The target is a DUF6455 domain-containing protein from Rhodobacterales, possibly a single domain of it: MPGDRAQDACEEWDMPGTKTLKEHDALMTRMARLVGTDLEEAELRGDLSPEMRHDMLSRCVGCSAPQDCAHFLDTTNIAESTPDYCRNGMVLMALRDI

The starting binder was an antibody Fv: VH: QVQLVQSGAEVKKPGESVKVSCKASGYTFTRYFMHWVRQAPGQGLEWMGWINPGVDFTQYNEKFKGRVTITADKSTSTAYMELSSLRSEDTAVYYCARDRQVLDYWGQGTTVTVSS VL: DIQMTQSPSSLSASVGDRVTITCKASQNILNALAWYQQKPGKAPKLLISSASTLQSGVPSRFSGSGSGTDFTLTISSLQPEDFATYFCQQIVLYPLTFGQGTKVEIK

Predicted complex (target, then binder):
Amino acid sequence: MPGDRAQDACEEWDMPGTKTLKEHDALMTRMARLVGTDLEEAELRGDLSPEMRHDMLSRCVGCSAPQDCAHFLDTTNIAESTPDYCRNGMVLMALRDI
Amino acid sequence: QVQLVQSGAEVKKPGESVKVSCKASGYTFTRYFMHWVRQAPGQGLEWMGWINPGVDFTQYNEKFKGRVTITADKSTSTAYMELSSLRSEDTAVYYCARDRQVLDYWGQGTTVTVSS
Amino acid sequence: DIQMTQSPSSLSASVGDRVTITCKASQNILNALAWYQQKPGKAPKLLISSASTLQSGVPSRFSGSGSGTDFTLTISSLQPEDFATYFCQQIVLYPLTFGQGTKVEIK
Repeated sequence: MPGDRAQDACEEWDMPGTKTLKEHDALMTRMARLVGTDLEEAELRGDLSPEMRHDMLSRCVGCSAPQDCAHFLDTTNIAESTPDYCRNGMVLMALRDI
Repeated sequence: QVQLVQSGAEVKKPGESVKVSCKASGYTFTRYFMHWVRQAPGQGLEWMGWINPGVDFTQYNEKFKGRVTITADKSTSTAYMELSSLRSEDTAVYYCARDRQVLDYWGQGTTVTVSS
Repeated sequence: DIQMTQSPSSLSASVGDRVTITCKASQNILNALAWYQQKPGKAPKLLISSASTLQSGVPSRFSGSGSGTDFTLTISSLQPEDFATYFCQQIVLYPLTFGQGTKVEIK
């Protein structure tokens, strides 16, 4: 793990699956931003509960195309919608359009 | 054309287990989640969980966690749902359904009857 | 858990009638709602996603509307083949949950 910063104190970087969760959370957050959805703002407005965000992350961790997702995010600056393989597409677009 | 073909009806006694199969064809099995949903006689639909066969990752309805196991065999494009410690209230039709964000294709259903 | 409540539980209508079925969520589910049709002895069939988007091959007499907690499925001119039970489903929060169903009978 990096010693990238502190951990916070330390923590979850040493647990199995924690790296995967953080990697997928980053992909999910980048995908949201790419289609115009600000997940942090949605949480602050109460449109995205912590439980909903957790379940979105579960779908992303279970994604069958994470490399396609990363490639898309690395090569696209803005998009009108999520790719077909994104299981969070319906919810991300719903959050944007409110 | 997408098809999901399920195993045949089962009659079980309380306390036994049942394992239902769902063979997929007409699409790339590992690219879609597979859900299991059941329907008791004359009642609504109840979600049991899903698997992503591509990475063998699952999510379960907490109601069934501990009794349900969802698995997939990529080599035969077949998903399985096993429900253990059966009770009479587990009598239902069990469906597999493919997820592309919503459940767009469903198997024909498998009737499981649990009776003394 | 998010509870989905449909109204009415059943209805009877004549061919050509406009039929409206409602679905209420116990909390905000945005527009993340699907509608399914189920005929006796058959598996459910997807009709509508995202509250209002018709699935390919679904007749245009079906439409959906709503967002937040209140949703409606409308059949603008009921046909004999529309005799079925209809279910709504939220896809926002696990466990995924369905409405209890609305049975539509043709007079």

The site combined helices and loops. VH faced the target's Ser58, Val61 and Gly62, along with loop residues Ser64, Asp84 and Arg87. VL lay against a largely hydrophobic helical surface formed by target Met52, Met90, Ala94 and Leu95, with Glu51, Asp55 and Arg59 nearby. Numbering is sequential along each chain, and binder residues are marked VH or VL.

Each step made one replacement in the best design so far, called the incumbent. All structures and binding effects were predicted by computer, and none was measured.

## Step 1: VH Phe33Met

With VH Phe33Met in CDR-H1, predicted association with the target was on par with the incumbent's. The phenylalanine had rested against target Gly62 and Arg87, whereas methionine kept only Arg87. VH Arg31 and VH Asn52 also lost touch with target Ser64, and VH Asp99 lost its backbone hydrogen bond to Arg87. These losses cost surprisingly little, perhaps because a flexible hydrophobic chain could cover the arginine adequately. VH Phe33 stayed.

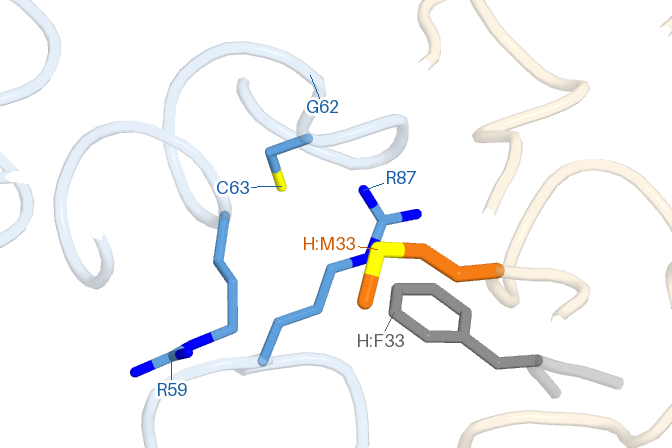
VH Phe33Met near target Arg59, Gly62 and Arg87, with the old side chain in gray, the new one in orange and target residues in blue. Each close-up shows one of several predicted models, with close polar atoms joined by dashes; only those that persist from model to model count as bonds in the text.

## Step 2: VL Val92Trp

Set against the incumbent, VL Val92Trp in CDR-L3 underperformed badly in predicted binding. Valine had nestled against target Met52, but the tryptophan variant could not be placed on the target reliably, leaving no trustworthy contacts to compare. A plausible inference is that the large, rigid indole did not fit the space valine had occupied. The replacement was dropped.

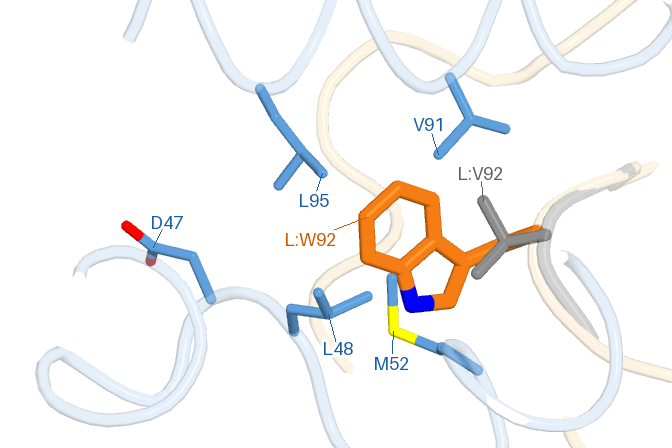
VL Val92Trp, laid onto the earlier design's pose, with target Met52, Val91 and Leu95.

## Step 3: VH Arg100Met

Between the incumbent and the VH Arg100Met variant, the better predicted binder was the variant. This CDR-H3 arginine had packed against target Asp84 and formed a salt bridge with it, while methionine only grazed Asp84. Contacts from VH Arg31 and VH Asn52 to target Ser64 disappeared too.

The contacts alone do not explain the gain. Exposed salt bridges often contribute little, since water already satisfies both charges, and removing a positive charge near target Arg87 may have helped. VH Met100 was carried forward.

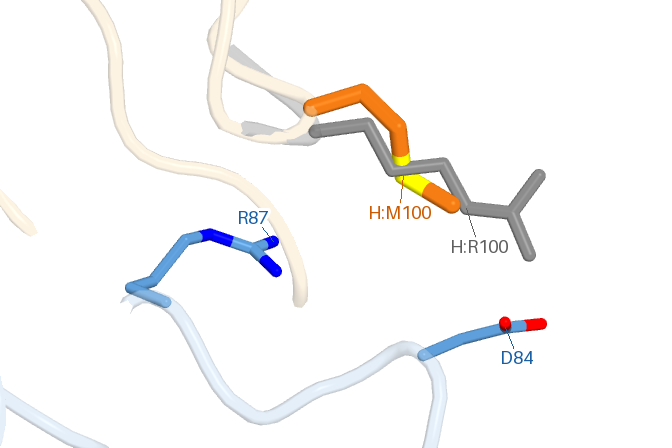
VH Arg100Met with target Asp84 and Arg87.

## Step 4: VL Tyr94Trp

The next replacement was VL Tyr94Trp in CDR-L3, and predicted binding suffered. Like tyrosine, tryptophan packed against target Asp55 and Arg59 and hydrogen-bonded to Asp55 through its backbone. It added a hydrogen bond to target Ser58. Elsewhere, VH Met100 reached target Tyr85 and VL Leu93 reached Asp55, while VH Gln101 lost its bond to the backbone of target Gly89.

Little in those changes accounts for the decline. Tyrosine's smaller ring and hydroxyl may simply have suited this charged patch better, and it was retained.

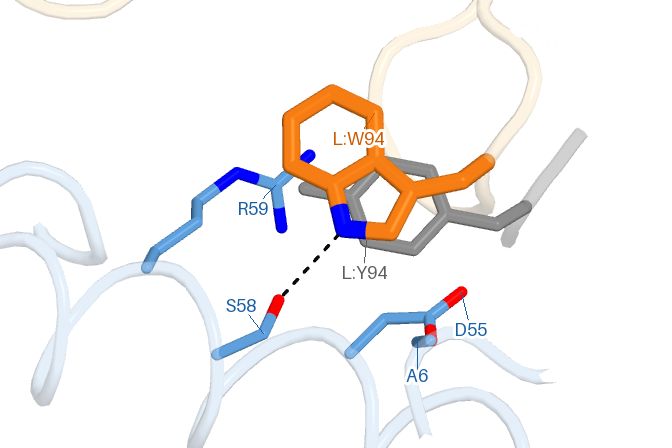
VL Tyr94Trp with target Asp55, Ser58 and Arg59.

## Step 5: VH Gln101Gly

VH Gln101Gly left computed binding essentially unaltered. The CDR-H3 glutamine had lain against target Arg87, Gly89 and Met90, hydrogen-bonding to the backbone of Gly89 and Met90. Glycine merely brushed Arg87 and Met90. A well-connected side chain thus proved dispensable in the model, possibly because its bonds only just repaid the cost of taking a polar amide out of water. With nothing gained, VH Gln101 remained.

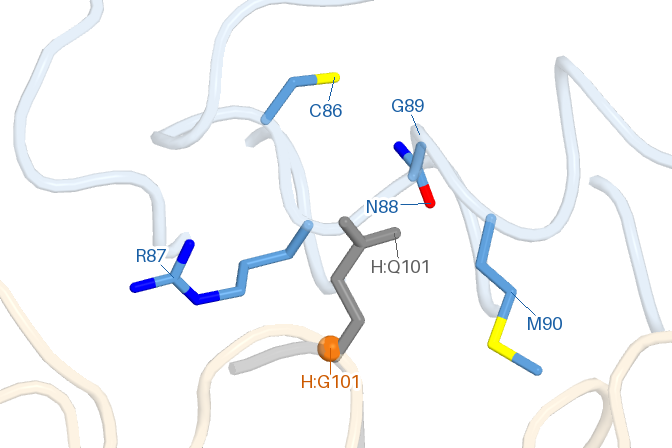
VH Gln101Gly with target Arg87, Gly89 and Met90.

## Step 6: VL Ser50Arg

For the binder carrying VL Ser50Arg in CDR-L2, modelled association was less favorable than for the incumbent. Serine had made only glancing contact with target Met90, whereas arginine packed against both Met90 and Met93. VH Gln101 traded its hydrogen bond to the backbone of target Gly89 for one to Cys86. The added packing did not pay, perhaps because a long, charged side chain was awkward to accommodate beside these methionines. Serine was kept.

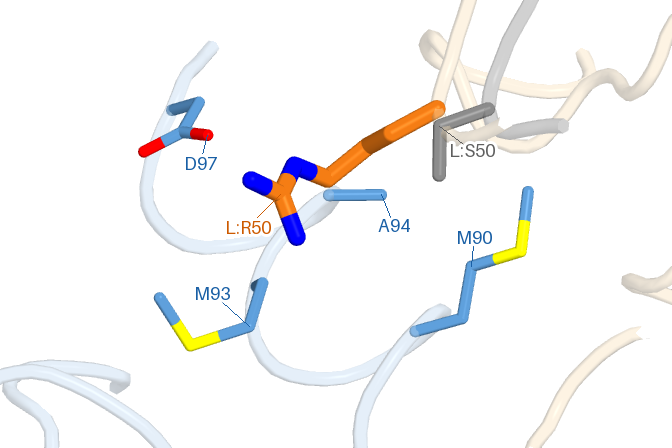
VL Ser50Arg with target Met90, Met93, Ala94 and Asp97.

## Step 7: VL Ser50Tyr

VL Ser50Tyr, at the same position, fell short of the incumbent in predicted binding. Where serine had sat lightly beside target Met90, the tyrosine variant gave no dependable binding pose. Tyrosine is uncharged, so charge could not explain the setbacks with both arginine and tyrosine. Their shared bulk was the likelier problem, and VL Ser50 again stayed.

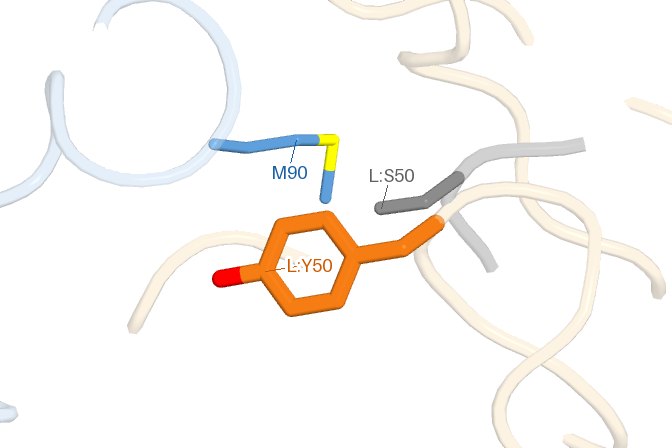
VL Ser50Tyr with target Met90.

## Step 8: VH Tyr32Arg

Of the incumbent and the VH Tyr32Arg variant, the incumbent was expected to bind better. This CDR-H1 tyrosine had only skimmed target Arg87. Arginine came lightly into contact with both Asp84 and Arg87, without forming a salt bridge. Such faint contacts explain little, though a positive charge near Arg87 may have been unwelcome, or the ring may have supported its own loop. The replacement was discarded.

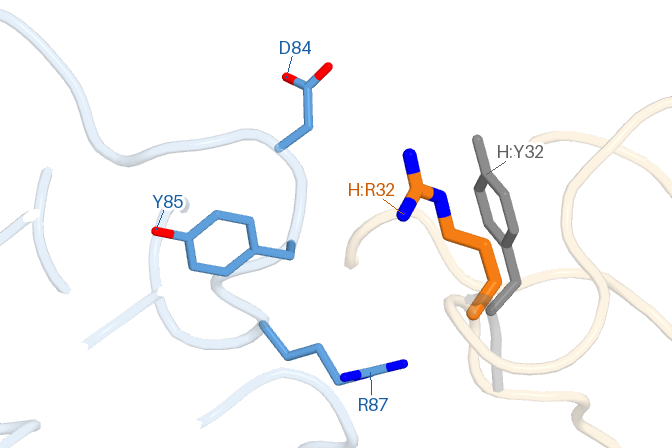
VH Tyr32Arg with target Asp84, Tyr85 and Arg87.

## Step 9: VL Leu30Arg

Changing CDR-L1 by VL Leu30Arg brought a severe impairment in predicted binding. Leucine had fitted against target Met52, Ala94 and Leu95, all nonpolar, and with arginine the model could not settle on a convincing complex. The likely reason is that a charged group is costly to bury against such a surface, and that leucine's compact, branched shape was lost as well. VL Leu30 was retained.

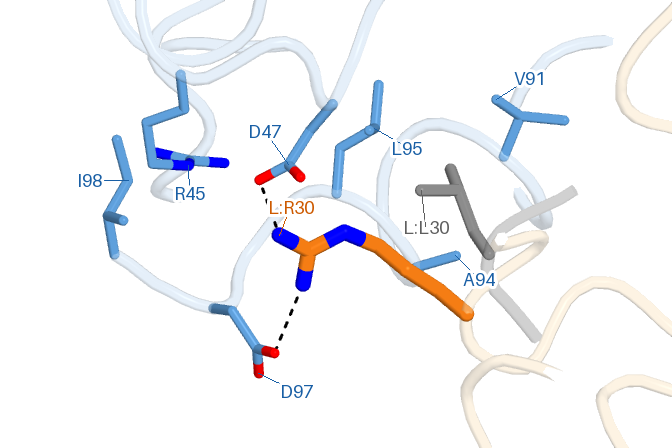
VL Leu30Arg with target Val91, Ala94, Leu95 and Ile98.

## Step 10: VL Val92Ile

VL Val92Ile produced no real change in modelled binding. Isoleucine preserved valine's contact with target Met52 and extended to Val91, while VH Val55 picked up contact with target Gly62. Taken with the tryptophan result, this suggested room for an extra methyl group but not for a large ring. The incumbent kept its valine.

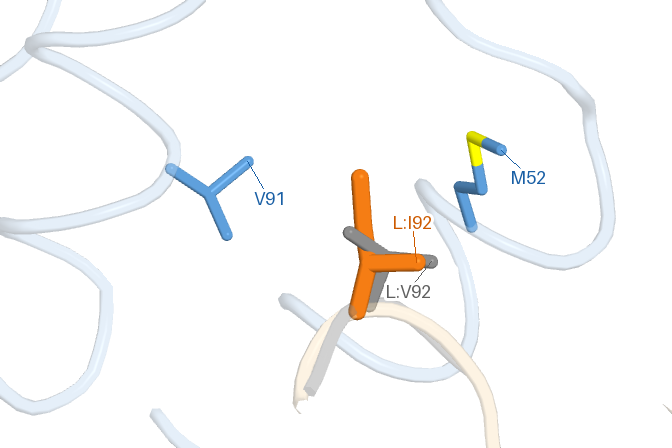
VL Val92Ile with target Met52 and Val91.

## Step 11: VH Asn52Tyr

With VH Asn52Tyr in CDR-H2, predicted association was disfavored relative to the incumbent. Asparagine had hydrogen-bonded to the backbone of target Gly62. Tyrosine packed against that glycine and bonded to the backbone of Ser64 instead. VH Arg31 gained contact with Ser64, and VH Met100 both touched target Tyr85 and made a backbone hydrogen bond to Arg87.

These additions did not compensate. Glycine leaves the target's backbone open to a close polar partner, and tyrosine was probably too long to play that part. It was not adopted.

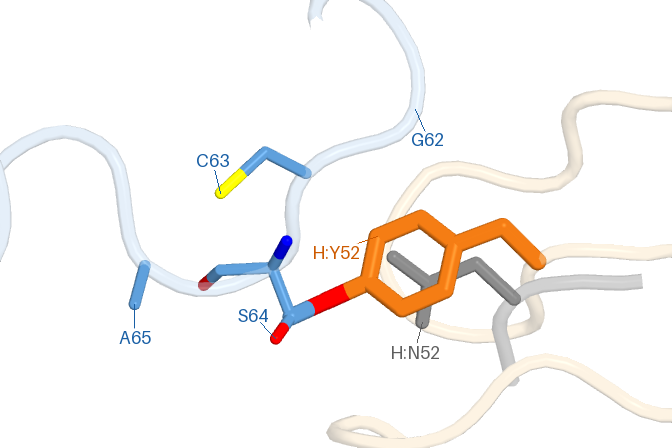
VH Asn52Tyr with target Gly62, Cys63 and Ser64.

## Step 12: VL Ala32Leu

VL Ala32Leu in CDR-L1 outperformed the incumbent in computed binding. Alanine had scarcely reached target Met90 and Val91. Leucine packed against both and against Ala94, with no contact changes noted elsewhere. The simplest reading is that it filled an underused hydrophobic space, covering nonpolar surface without burying any polar group. This variant became the incumbent, carrying VL Leu32 alongside VH Met100.

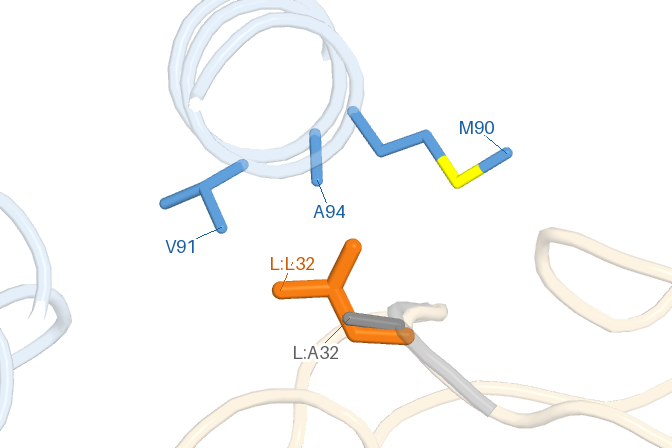
VL Ala32Leu with target Met90, Val91 and Ala94.

## Step 13: VH Asn52Ser

Between the incumbent and the VH Asn52Ser variant, the variant was the better predicted binder by a wide margin. Serine kept the hydrogen bond to the backbone of target Gly62 and also packed against that residue. VH Trp50 gained contact with target Ser58, VH Phe57 shifted from Gly62 to Ser58, and VH Asp99 formed a backbone hydrogen bond to target Arg87.

A shorter side chain may have let VH settle more snugly while preserving the bond to Gly62. That would fit the whole series, in which serine beat asparagine and asparagine beat tyrosine. VH Ser52 was carried forward.

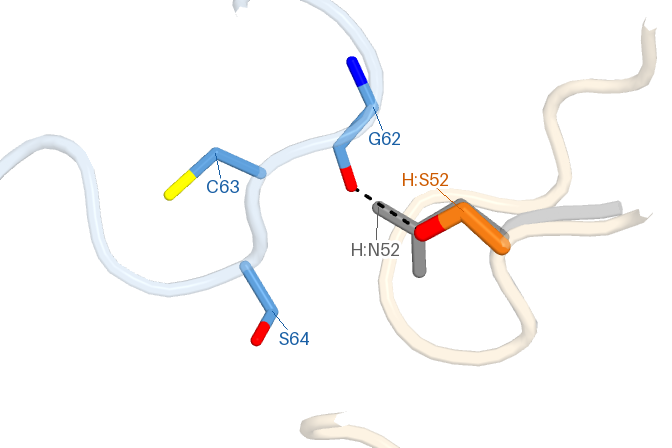
VH Asn52Ser with target Gly62, Cys63 and Ser64.

## Step 14: VH Val102Trp

The replacement VH Val102Trp in CDR-H3 had no net effect on predicted binding. Both residues leaned on target Met90, and the larger ring found no new partner. VH Gln101 lost its hydrogen bond to the backbone of target Gly89, a loss that step 5 had already shown to be tolerable. There appeared to be room for bulk here but no reward for it, so valine stayed.

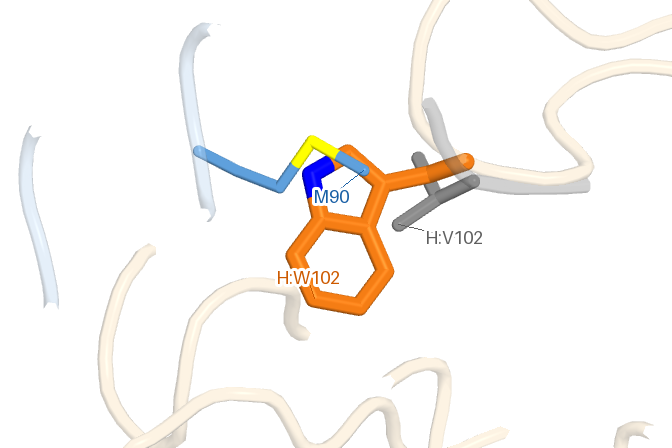
VH Val102Trp with target Met90.

## Step 15: VL Ser49Gln

VL Ser49Gln, in the framework, left expected binding about where it was. Serine had been at the edge of contact with target Met90, and glutamine packed against it. A polar amide presumably had little to offer a methionine already covered by other binder residues. The incumbent stood.

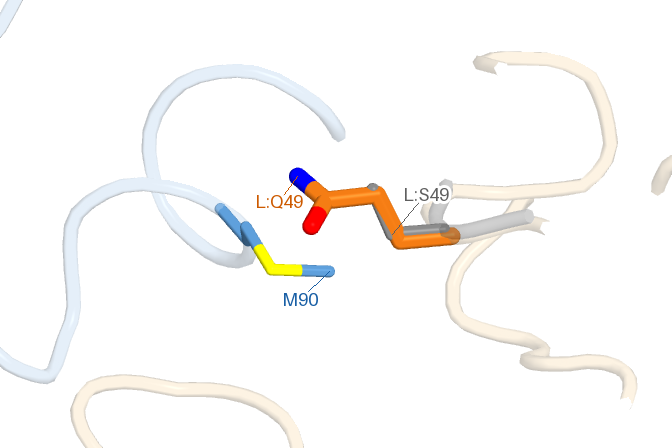
VL Ser49Gln with target Met90.

## The resulting design

The best design overall combined VH Arg100Met, VH Asn52Ser and VL Ala32Leu. It was predicted to bind far better than the starting Fv, with a confidently modelled interface.

Its sequence was: VH: QVQLVQSGAEVKKPGESVKVSCKASGYTFTRYFMHWVRQAPGQGLEWMGWISPGVDFTQYNEKFKGRVTITADKSTSTAYMELSSLRSEDTAVYYCARDMQVLDYWGQGTTVTVSS VL: DIQMTQSPSSLSASVGDRVTITCKASQNILNLLAWYQQKPGKAPKLLISSASTLQSGVPSRFSGSGSGTDFTLTISSLQPEDFATYFCQQIVLYPLTFGQGTKVEIK

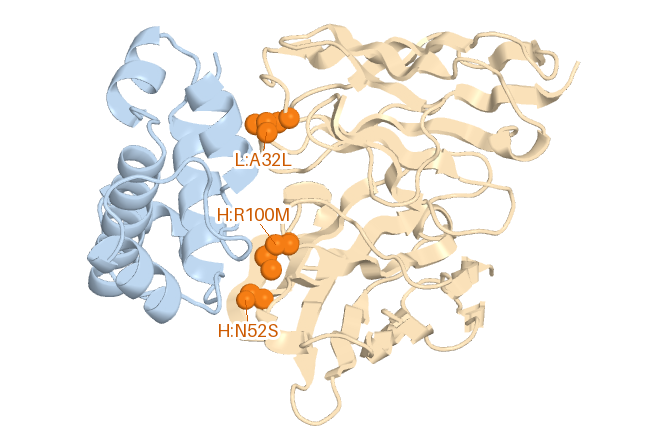
The whole final complex, with the target in pale blue, the binder in pale orange and side chains that differ from the start as orange spheres.

## What this target wants

On the target's hydrophobic helical surface, the predictions favor moderately sized aliphatic side chains: leucine at VL 30 against Ala94, Leu95 and Ile98, leucine at VL 32 against Met90, Val91 and Ala94, and valine or isoleucine at VL 92 against Met52.

At target Gly62, they favor a small hydrogen-bonding residue, serine at VH 52. Methionine is preferred to arginine at VH 100, where it ended up against target Tyr85 and Arg87, and tyrosine to tryptophan at VL 94, beside target Asp55 and Arg59. VH Phe33, Gln101 and Val102 also line the interface, but each tolerated the replacement tried, as did VL Ser49.

The predictions argue against bulk at VL 50, VL 92 and VH 52, and against arginine at VL 30 and VH 32. Extra contacts alone were a poor guide. The favored design fills the hydrophobic space with side chains that fit and keeps a short polar one next to the target's exposed backbone.